Researcher: A glutamate set among hydrophobic residues marks this site on small ribosomal subunit protein uS19 from Brachyspira hyodysenteriae.

The target sequence is: MSRSIKKGPFVDKNLFKKIQAGDNKHQIKTYSRASTIIPEMIGFTINVHNGKTFVAVYIQENMIGHKLGEFAPTRKFISHAGAAKVGKK

The starting antibody Fv is: VH: QVQLVQSGAEVKKPGSSVKVSCKASGGNFPYASFSWVRQAPGQGLEYLGYIGDLYGLARYNQKFKGRVTITADKSTSTAYMELSSLRSEDTAVYYCARSILDVATGKSSNYWGQGTMVTVSS VL: DVVMTQSPLSLPVTLGQPASISCRSSQSLDGGFGENGLYWFQQRPGQSPRRLIYKGSTLDSGVPDRFSGSGSGTDFTLKISRVEAEDVGVYYCMQSYKWPRTFGQGTKLEIK

Backbone model:
Amino acid sequence: MSRSIKKGPFVDKNLFKKIQAGDNKHQIKTYSRASTIIPEMIGFTINVHNGKTFVAVYIQENMIGHKLGEFAPTRKFISHAGAAKVGKK
Amino acid sequence: QVQLVQSGAEVKKPGSSVKVSCKASGGNFPYASFSWVRQAPGQGLEYLGYIGDLYGLARYNQKFKGRVTITADKSTSTAYMELSSLRSEDTAVYYCARSILDVATGKSSNYWGQGTMVTVSS
Amino acid sequence: DVVMTQSPLSLPVTLGQPASISCRSSQSLDGGFGENGLYWFQQRPGQSPRRLIYKGSTLDSGVPDRFSGSGSGTDFTLKISRVEAEDVGVYYCMQSYKWPRTFGQGTKLEIK
Repeated sequence: MSRSIKKGPFVDKNLFKKIQAGDNKHQIKTYSRASTIIPEMIGFTINVHNGKTFVAVYIQENMIGHKLGEFAPTRKFISHAGAAKVGKK
Repeated sequence: QVQLVQSGAEVKKPGSSVKVSCKASGGNFPYASFSWVRQAPGQGLEYLGYIGDLYGLARYNQKFKGRVTITADKSTSTAYMELSSLRSEDTAVYYCARSILDVATGKSSNYWGQGTMVTVSS
Repeated sequence: DVVMTQSPLSLPVTLGQPASISCRSSQSLDGGFGENGLYWFQQRPGQSPRRLIYKGSTLDSGVPDRFSGSGSGTDFTLKISRVEAEDVGVYYCMQSYKWPRTFGQGTKLEIK
């Protein structure tokens, strides 16, 4: 059994299309907090929904490999099992 | 370690084009990219653009808009930079560089090619 | 474009003494989460550039710990705690905060 082909990081298809088009006339908006930041995104501003509003995230090289949601925190106290932790590192 | 080997020096006339190659060892990585940087004789460094490994999307310094094209052949791990409508001020050493992020550790690796001298003269 | 201004442009140093190179950006380079978009490169005579520091202060693999980077906002510093003969060359800062990436004009370090 071999690990034949490494799967790429997750990037939401609609978000990827917007990045691929290179058009940033209107700011790019996404709900995909789980999308991974890849090198092709550097220099774009991506507006990421935090559950309440869109937070503008300017993509820098040092963000590659992190999830978009890490930069659009919810800052909400949620008791026990429902808690989500964002932006730790 | 990753090694980058660039194509050889070129002498070009004004108005022509040049295409420089950069072959990387070690294969492709989803969090890696190739960058192109040039250095005119006795001058500093100037960033041209880059291309990502995973999707092959390139970004260009607007200063070179319309004249620079960056591509890659994923099967050979080779990046290319083509500069058209050459002028004498394009005489420079053209470097490729490769950055690879290891997401498990957060560590980045950065490697440079040996440089390719492009001389534009009439 | 973000303009990166280095000082001094020429830096003669006695072997074994510290060296300090300043880099100032025309815009703040503060990123989220305690990191910034400032990088340092070394180019020895006749060689390709080599990255020394990324994300403001993180040393690349194989870079001696006598090199350090610090600063935030618009003001950044590369320090060499004790200059060695192999440190001769030109040092460049680069920002990757705002596209396009831009370099400082370089600082030539020489042994006097």

Modeller: All structures and binding effects here are computed estimates, which experiments would have to confirm. H: and L: mark the antibody's heavy and light chains, each numbered sequentially. Unprefixed residues, including that glutamate, Glu61, belong to the target. The starting Fv is the working design until another scores above it.

Researcher: L:Tyr97, in CDR-L3, rests against Gln60. What does L:p.Tyr97Leu do?

Modeller: The design scores about level with the start, so the tyrosine stays. Leucine touches Tyr58 and Gln60, and its backbone hydrogen-bonds to Tyr58. Losses elsewhere, including the bond from L:Ser96 to Glu61, may cancel those gains.

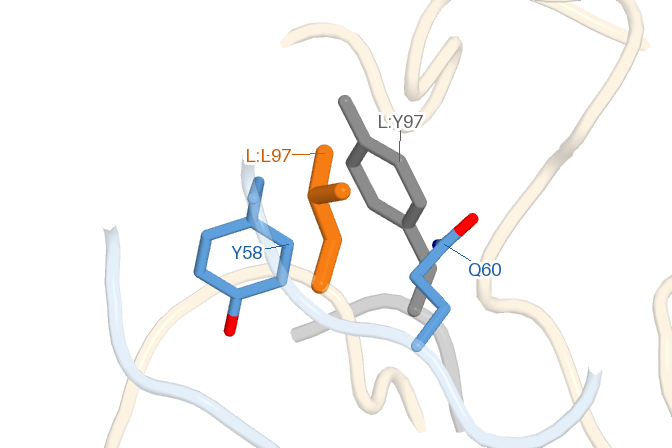
L:p.Tyr97Leu, with the old side chain gray, the new one orange, and target residues Tyr58 and Gln60 blue. The close-ups each come from a single predicted structure, whose polar contacts are dashed; some don't hold up in repeat predictions, and the text doesn't count them.

Researcher: In the same loop, L:Arg101 forms a salt bridge with Glu61. How does L:p.Arg101Phe fare?

Modeller: It scores above the start and becomes the working design. Phenylalanine lies against Ile42, and the pose shifts: H:Tyr55 and H:Arg59 gain hydrogen bonds to the backbones of Pro9 and Glu40, respectively, while a few other contacts go. Covering a hydrophobic side chain plausibly pays more here than pairing charges that must shed water.

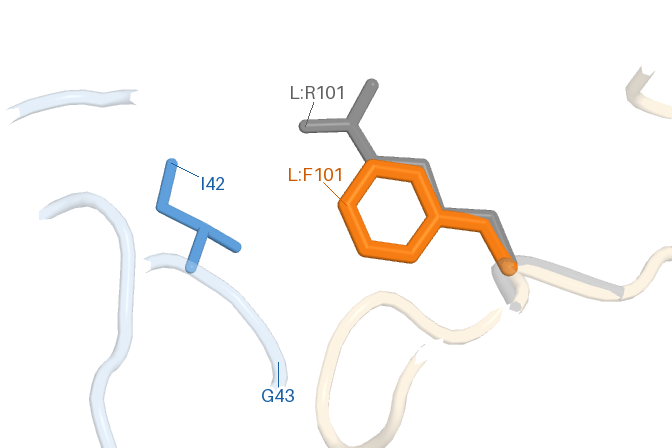
L:p.Arg101Phe beside Ile42 and Gly43, with the old binder laid onto the new pose.

Researcher: Nearby, L:Ser96 only grazes Ile42, Gly43, Ile59 and Gln60. What about L:p.Ser96Glu?

Modeller: There is no real change, and serine is kept. Glutamate reaches Ile42 but brings its negative charge close to Glu61, so repulsion may offset the added packing.

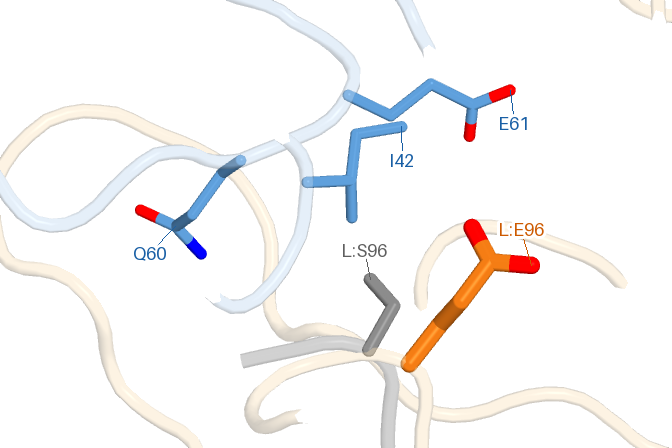
L:p.Ser96Glu with Ile42, Gln60 and Glu61.

Researcher: H:Tyr31, in CDR-H1, lies across Pro9, Ile64 and Gly65. What follows from H:p.Tyr31Arg?

Modeller: That scores below the working design. Arginine hardly meets Pro9 and Ile64, the pose moves, and H:Arg59 loses its bond to the Glu40 backbone. A flexible, charged chain seems a poor substitute for a ring on this nonpolar patch.

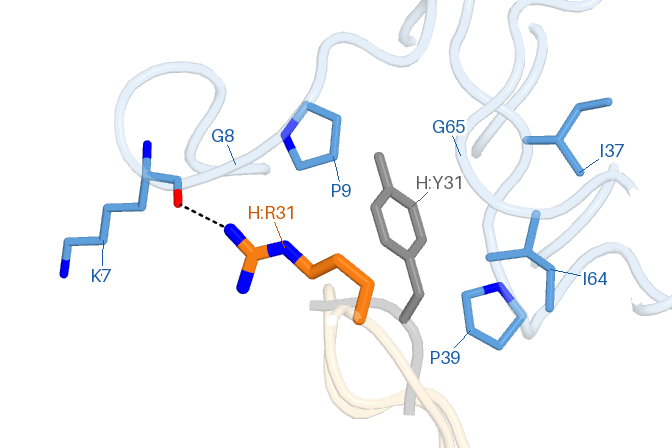
H:p.Tyr31Arg among target residues including Pro9, Pro39, Ile64 and Gly65.

Researcher: H:Leu57, in CDR-H2, contacts Ile19, Gln20 and Glu40. Where does H:p.Leu57Arg land?

Modeller: Below the working design. Arginine hydrogen-bonds to the Gln20 backbone but gives up Ile19. The pose shifts, adding some contacts while breaking the bonds from H:Tyr55 to Pro9 and from H:Arg59 to Glu40. The compact leucine probably lets its neighbours sit more favorably.

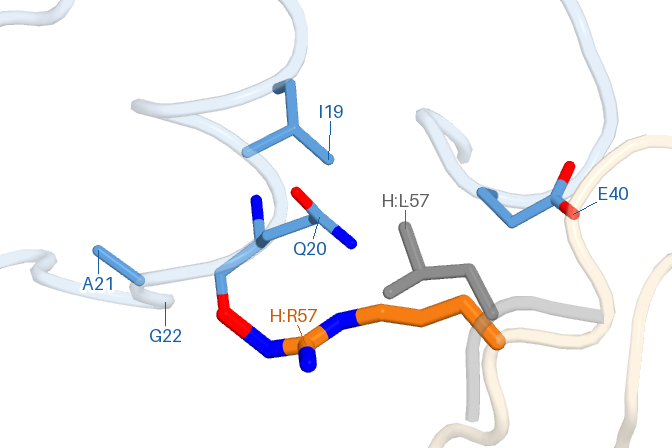
H:p.Leu57Arg near Ile19, Gln20 and Glu40.

Researcher: In CDR-H3, H:Leu101 leans on Ile64. What happens with H:p.Leu101His?

Modeller: This one scores above the working design and replaces it. Histidine keeps Ile64 and also meets Glu61. Elsewhere, H:Tyr50 gains a hydrogen bond to the Glu40 backbone, and L:Trp99 settles against Phe44. A flat ring with polar atoms may suit this border between hydrophobic and charged surface.

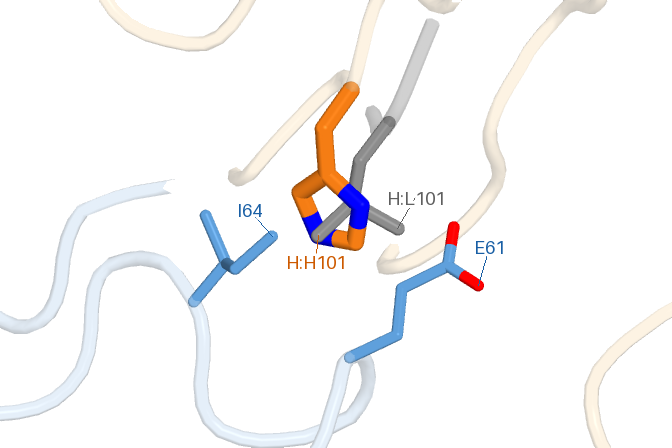
H:p.Leu101His with Glu61 and Ile64.

Researcher: H:Asn28, in CDR-H1, has no lasting contact with the target. Does H:p.Asn28Thr matter?

Modeller: The two designs score alike, so asparagine remains. Threonine does not engage the target either, which likely explains the tie.

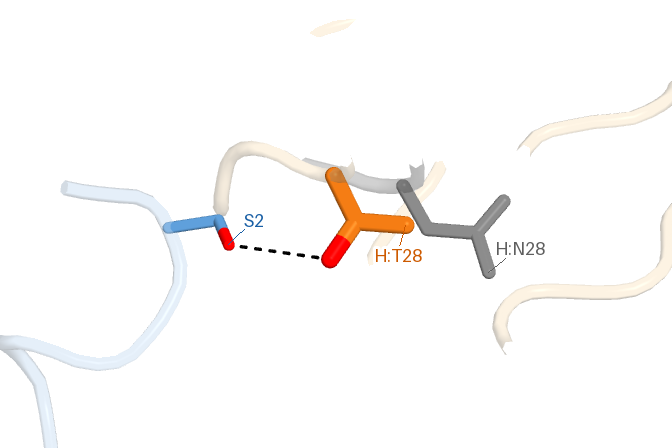
H:p.Asn28Thr, shown with target Ser2.

Researcher: H:Leu57 now sits against Phe16, Gln20 and Glu40. How about H:p.Leu57His?

Modeller: It scores below the working design. Histidine retains Phe16 and Gln20, even hydrogen-bonding to the latter, but lets go of Glu40. H:Tyr55 again loses its bond to Pro9. As with arginine, a new polar contact apparently fails to repay the disturbance around it.

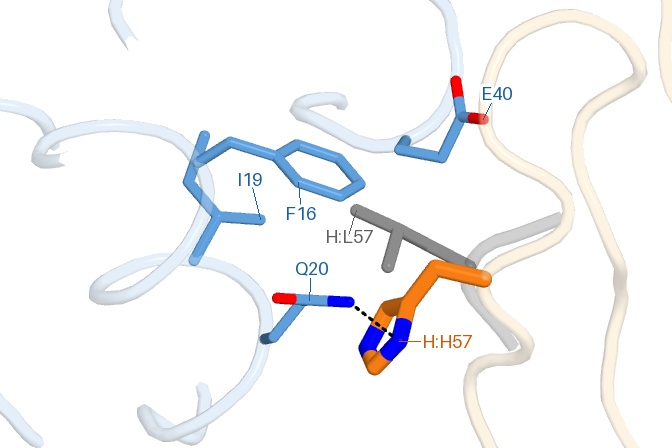
H:p.Leu57His with Phe16, Ile19, Gln20 and Glu40.

Researcher: H:Phe29, in CDR-H1, makes no consistent target contact. What is the effect of H:p.Phe29Ser?

Modeller: The result is essentially unchanged, and the substitution is not carried forward. Serine also stays out of the interface. That says little about whether the ring matters for the antibody's own stability.

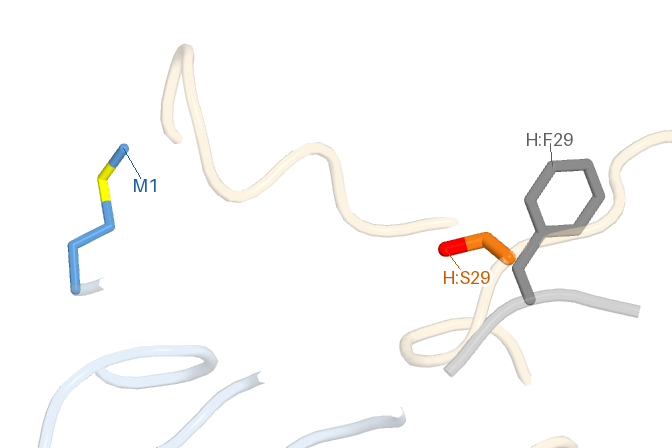
H:p.Phe29Ser, shown with target Met1.

Researcher: H:Tyr55, in CDR-H2, hydrogen-bonds to the Pro9 backbone and touches Phe16 and Ile38. What does H:p.Tyr55His give?

Modeller: A design roughly even with the working one, which stays. Histidine holds only Phe16, and the contacts do not explain why losing the others costs so little.

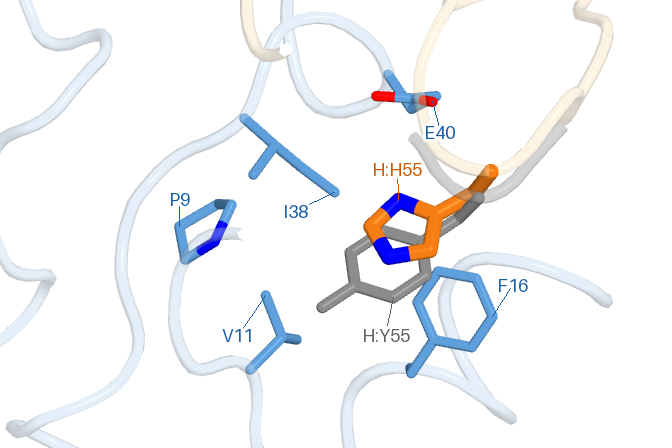
H:p.Tyr55His among Pro9, Val11, Phe16, Ile38 and Glu40.

Researcher: L:Phe101 covers Ile42. How does L:p.Phe101Val compare?

Modeller: It scores far below the working design. Valine finds no stable contact, and H:Arg59 loses its bonds to the Ile19 and Glu40 backbones. Being hydrophobic is apparently insufficient here: the side chain also needs the reach to meet Ile42.

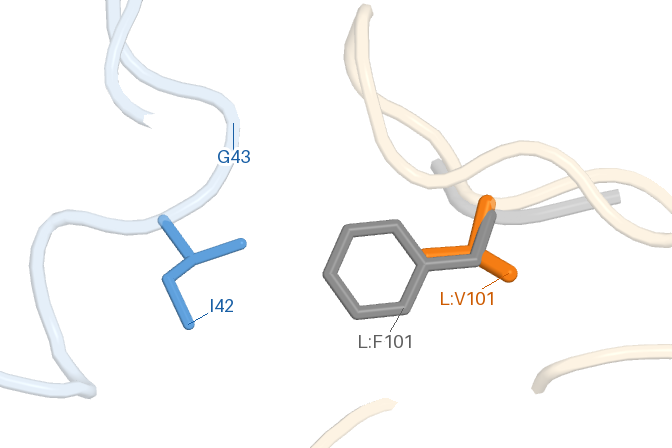
L:p.Phe101Val beside Ile42 and Gly43.

Researcher: H:His101 lies against Glu61 and Ile64. What comes of H:p.His101Tyr?

Modeller: Tyrosine scores above histidine and enters the working design. It keeps both contacts and extends to Pro39 and Ile42. From leucine through histidine to tyrosine, the predictions improve as this position spans more of the site, suggesting that broad coverage by a ring is what counts.

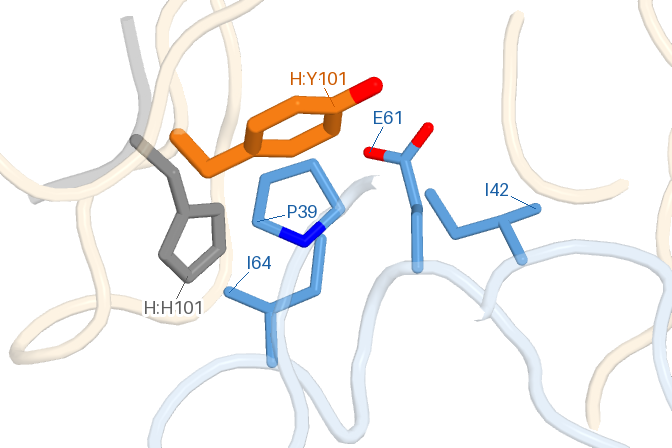
H:p.His101Tyr with Pro39, Ile42, Glu61 and Ile64.

Researcher: L:Phe101 now shares Ile42 with that tyrosine. What if L:p.Phe101Arg restores the starting residue?

Modeller: The result falls far below the working design. The salt bridge to Glu61 returns, and H:Arg59 trades a backbone partner, Ile19, for Ile42. Neither that charge pair nor the heavy-chain tyrosine seems able to replace the phenylalanine's packing.

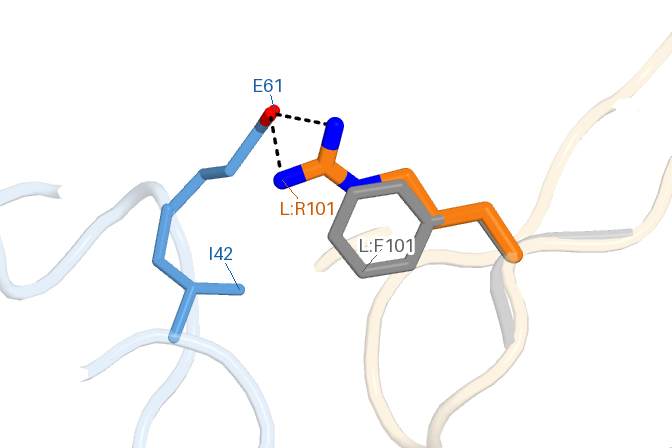
L:p.Phe101Arg beside Ile42 and Glu61, with the old binder laid onto the new pose.

Researcher: H:Gly52, in CDR-H2, just brushes Glu40. And H:p.Gly52Ala?

Modeller: Alanine scores below glycine. It presses against Glu40, while H:Tyr50 loses a hydrogen bond to the Ile42 backbone. Even one methyl group may crowd a loop that approaches the target this closely.

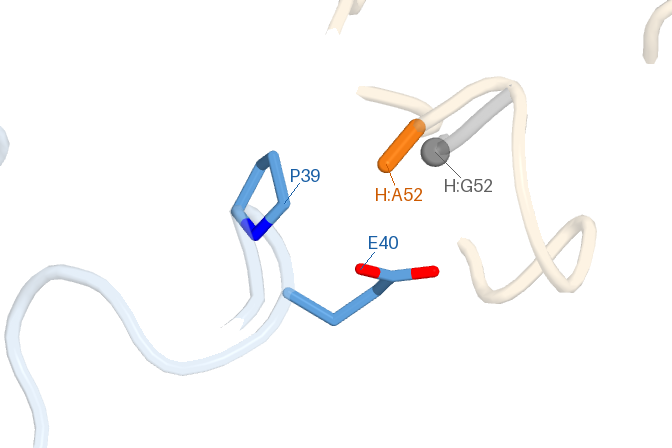
H:p.Gly52Ala next to Pro39 and Glu40.

Researcher: L:Ser96 at this point skims Ile42 and Gly43. What does L:p.Ser96Asp change?

Modeller: It scores on a par with the working design, so serine stays. Like glutamate, aspartate meets Ile42 but puts a negative charge near Glu61, and L:Tyr39 no longer packs against Glu61. Gain and cost probably balance.

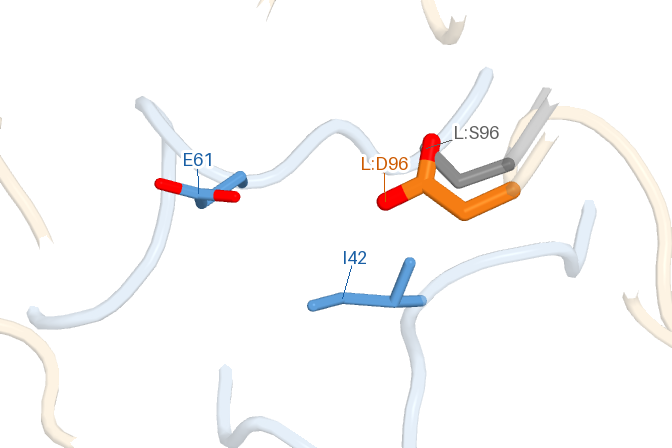
L:p.Ser96Asp with Ile42 and Glu61.

Researcher: H:Tyr31 now spans Pro9, Pro39, Ile64 and Gly65. How does H:p.Tyr31Arg do in this setting?

Modeller: Again it scores below the working design. Arginine holds only Ile64, which supports the inference that this proline-lined surface prefers a broad ring.

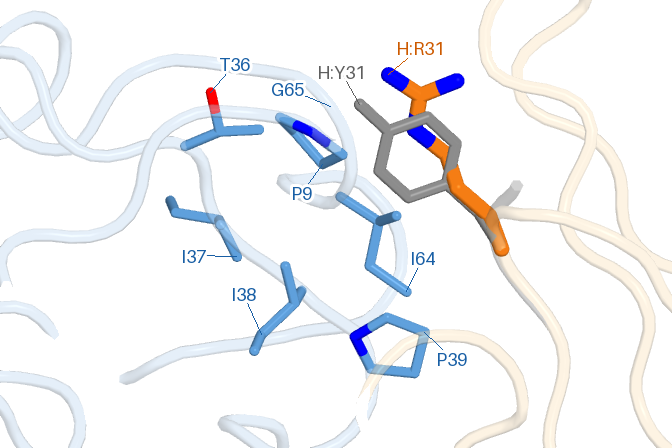
H:p.Tyr31Arg with surrounding target residues including Pro9, Pro39, Ile64 and Gly65.

Researcher: Which design comes out best overall?

Modeller: The one carrying L:p.Arg101Phe and H:p.Leu101Tyr, the latter reached through histidine. It scores far above the start, and its predicted interface is moderately confident.

Its sequence is: VH: QVQLVQSGAEVKKPGSSVKVSCKASGGNFPYASFSWVRQAPGQGLEYLGYIGDLYGLARYNQKFKGRVTITADKSTSTAYMELSSLRSEDTAVYYCARSIYDVATGKSSNYWGQGTMVTVSS VL: DVVMTQSPLSLPVTLGQPASISCRSSQSLDGGFGENGLYWFQQRPGQSPRRLIYKGSTLDSGVPDRFSGSGSGTDFTLKISRVEAEDVGVYYCMQSYKWPFTFGQGTKLEIK

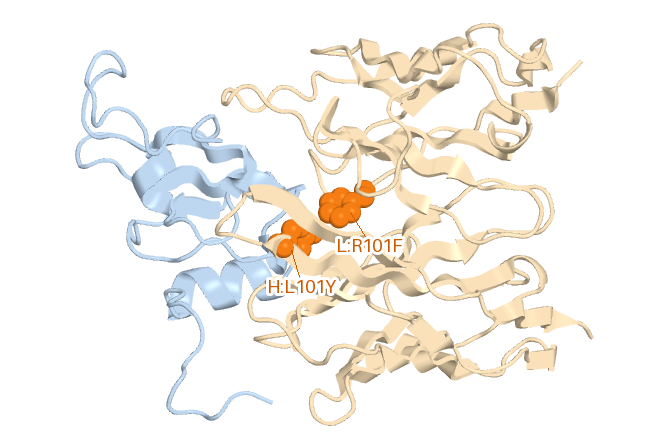
The whole final complex, with the target pale blue, the binder pale orange, and side chains that differ from the start as orange spheres.

Researcher: What does this target want from a binder?

Modeller: The predictions favor aromatic rings around Ile42 and Ile64: phenylalanine at L:101 on Ile42, tyrosine at H:101 bridging both isoleucines, and H:Tyr31 over the neighbouring prolines. Glu61 is met by neutral hydrogen-bond partners, L:Tyr39 and H:Ser108. In CDR-H2, they favor leucine at H:57 and glycine at H:52, probably because these preserve the bonds that H:Tyr50, H:Tyr55 and H:Arg59 make to the target's backbone, although H:55 tolerates histidine.

They disfavor arginine or valine at L:101, arginine at H:31, arginine or histidine at H:57, and added bulk at H:52. Acids at L:96 bring no predicted gain, nor do the substitutions at L:97, H:28 and H:29. On this surface, an extra salt bridge or hydrogen bond is not expected to strengthen binding when it displaces well-fitted hydrophobic packing.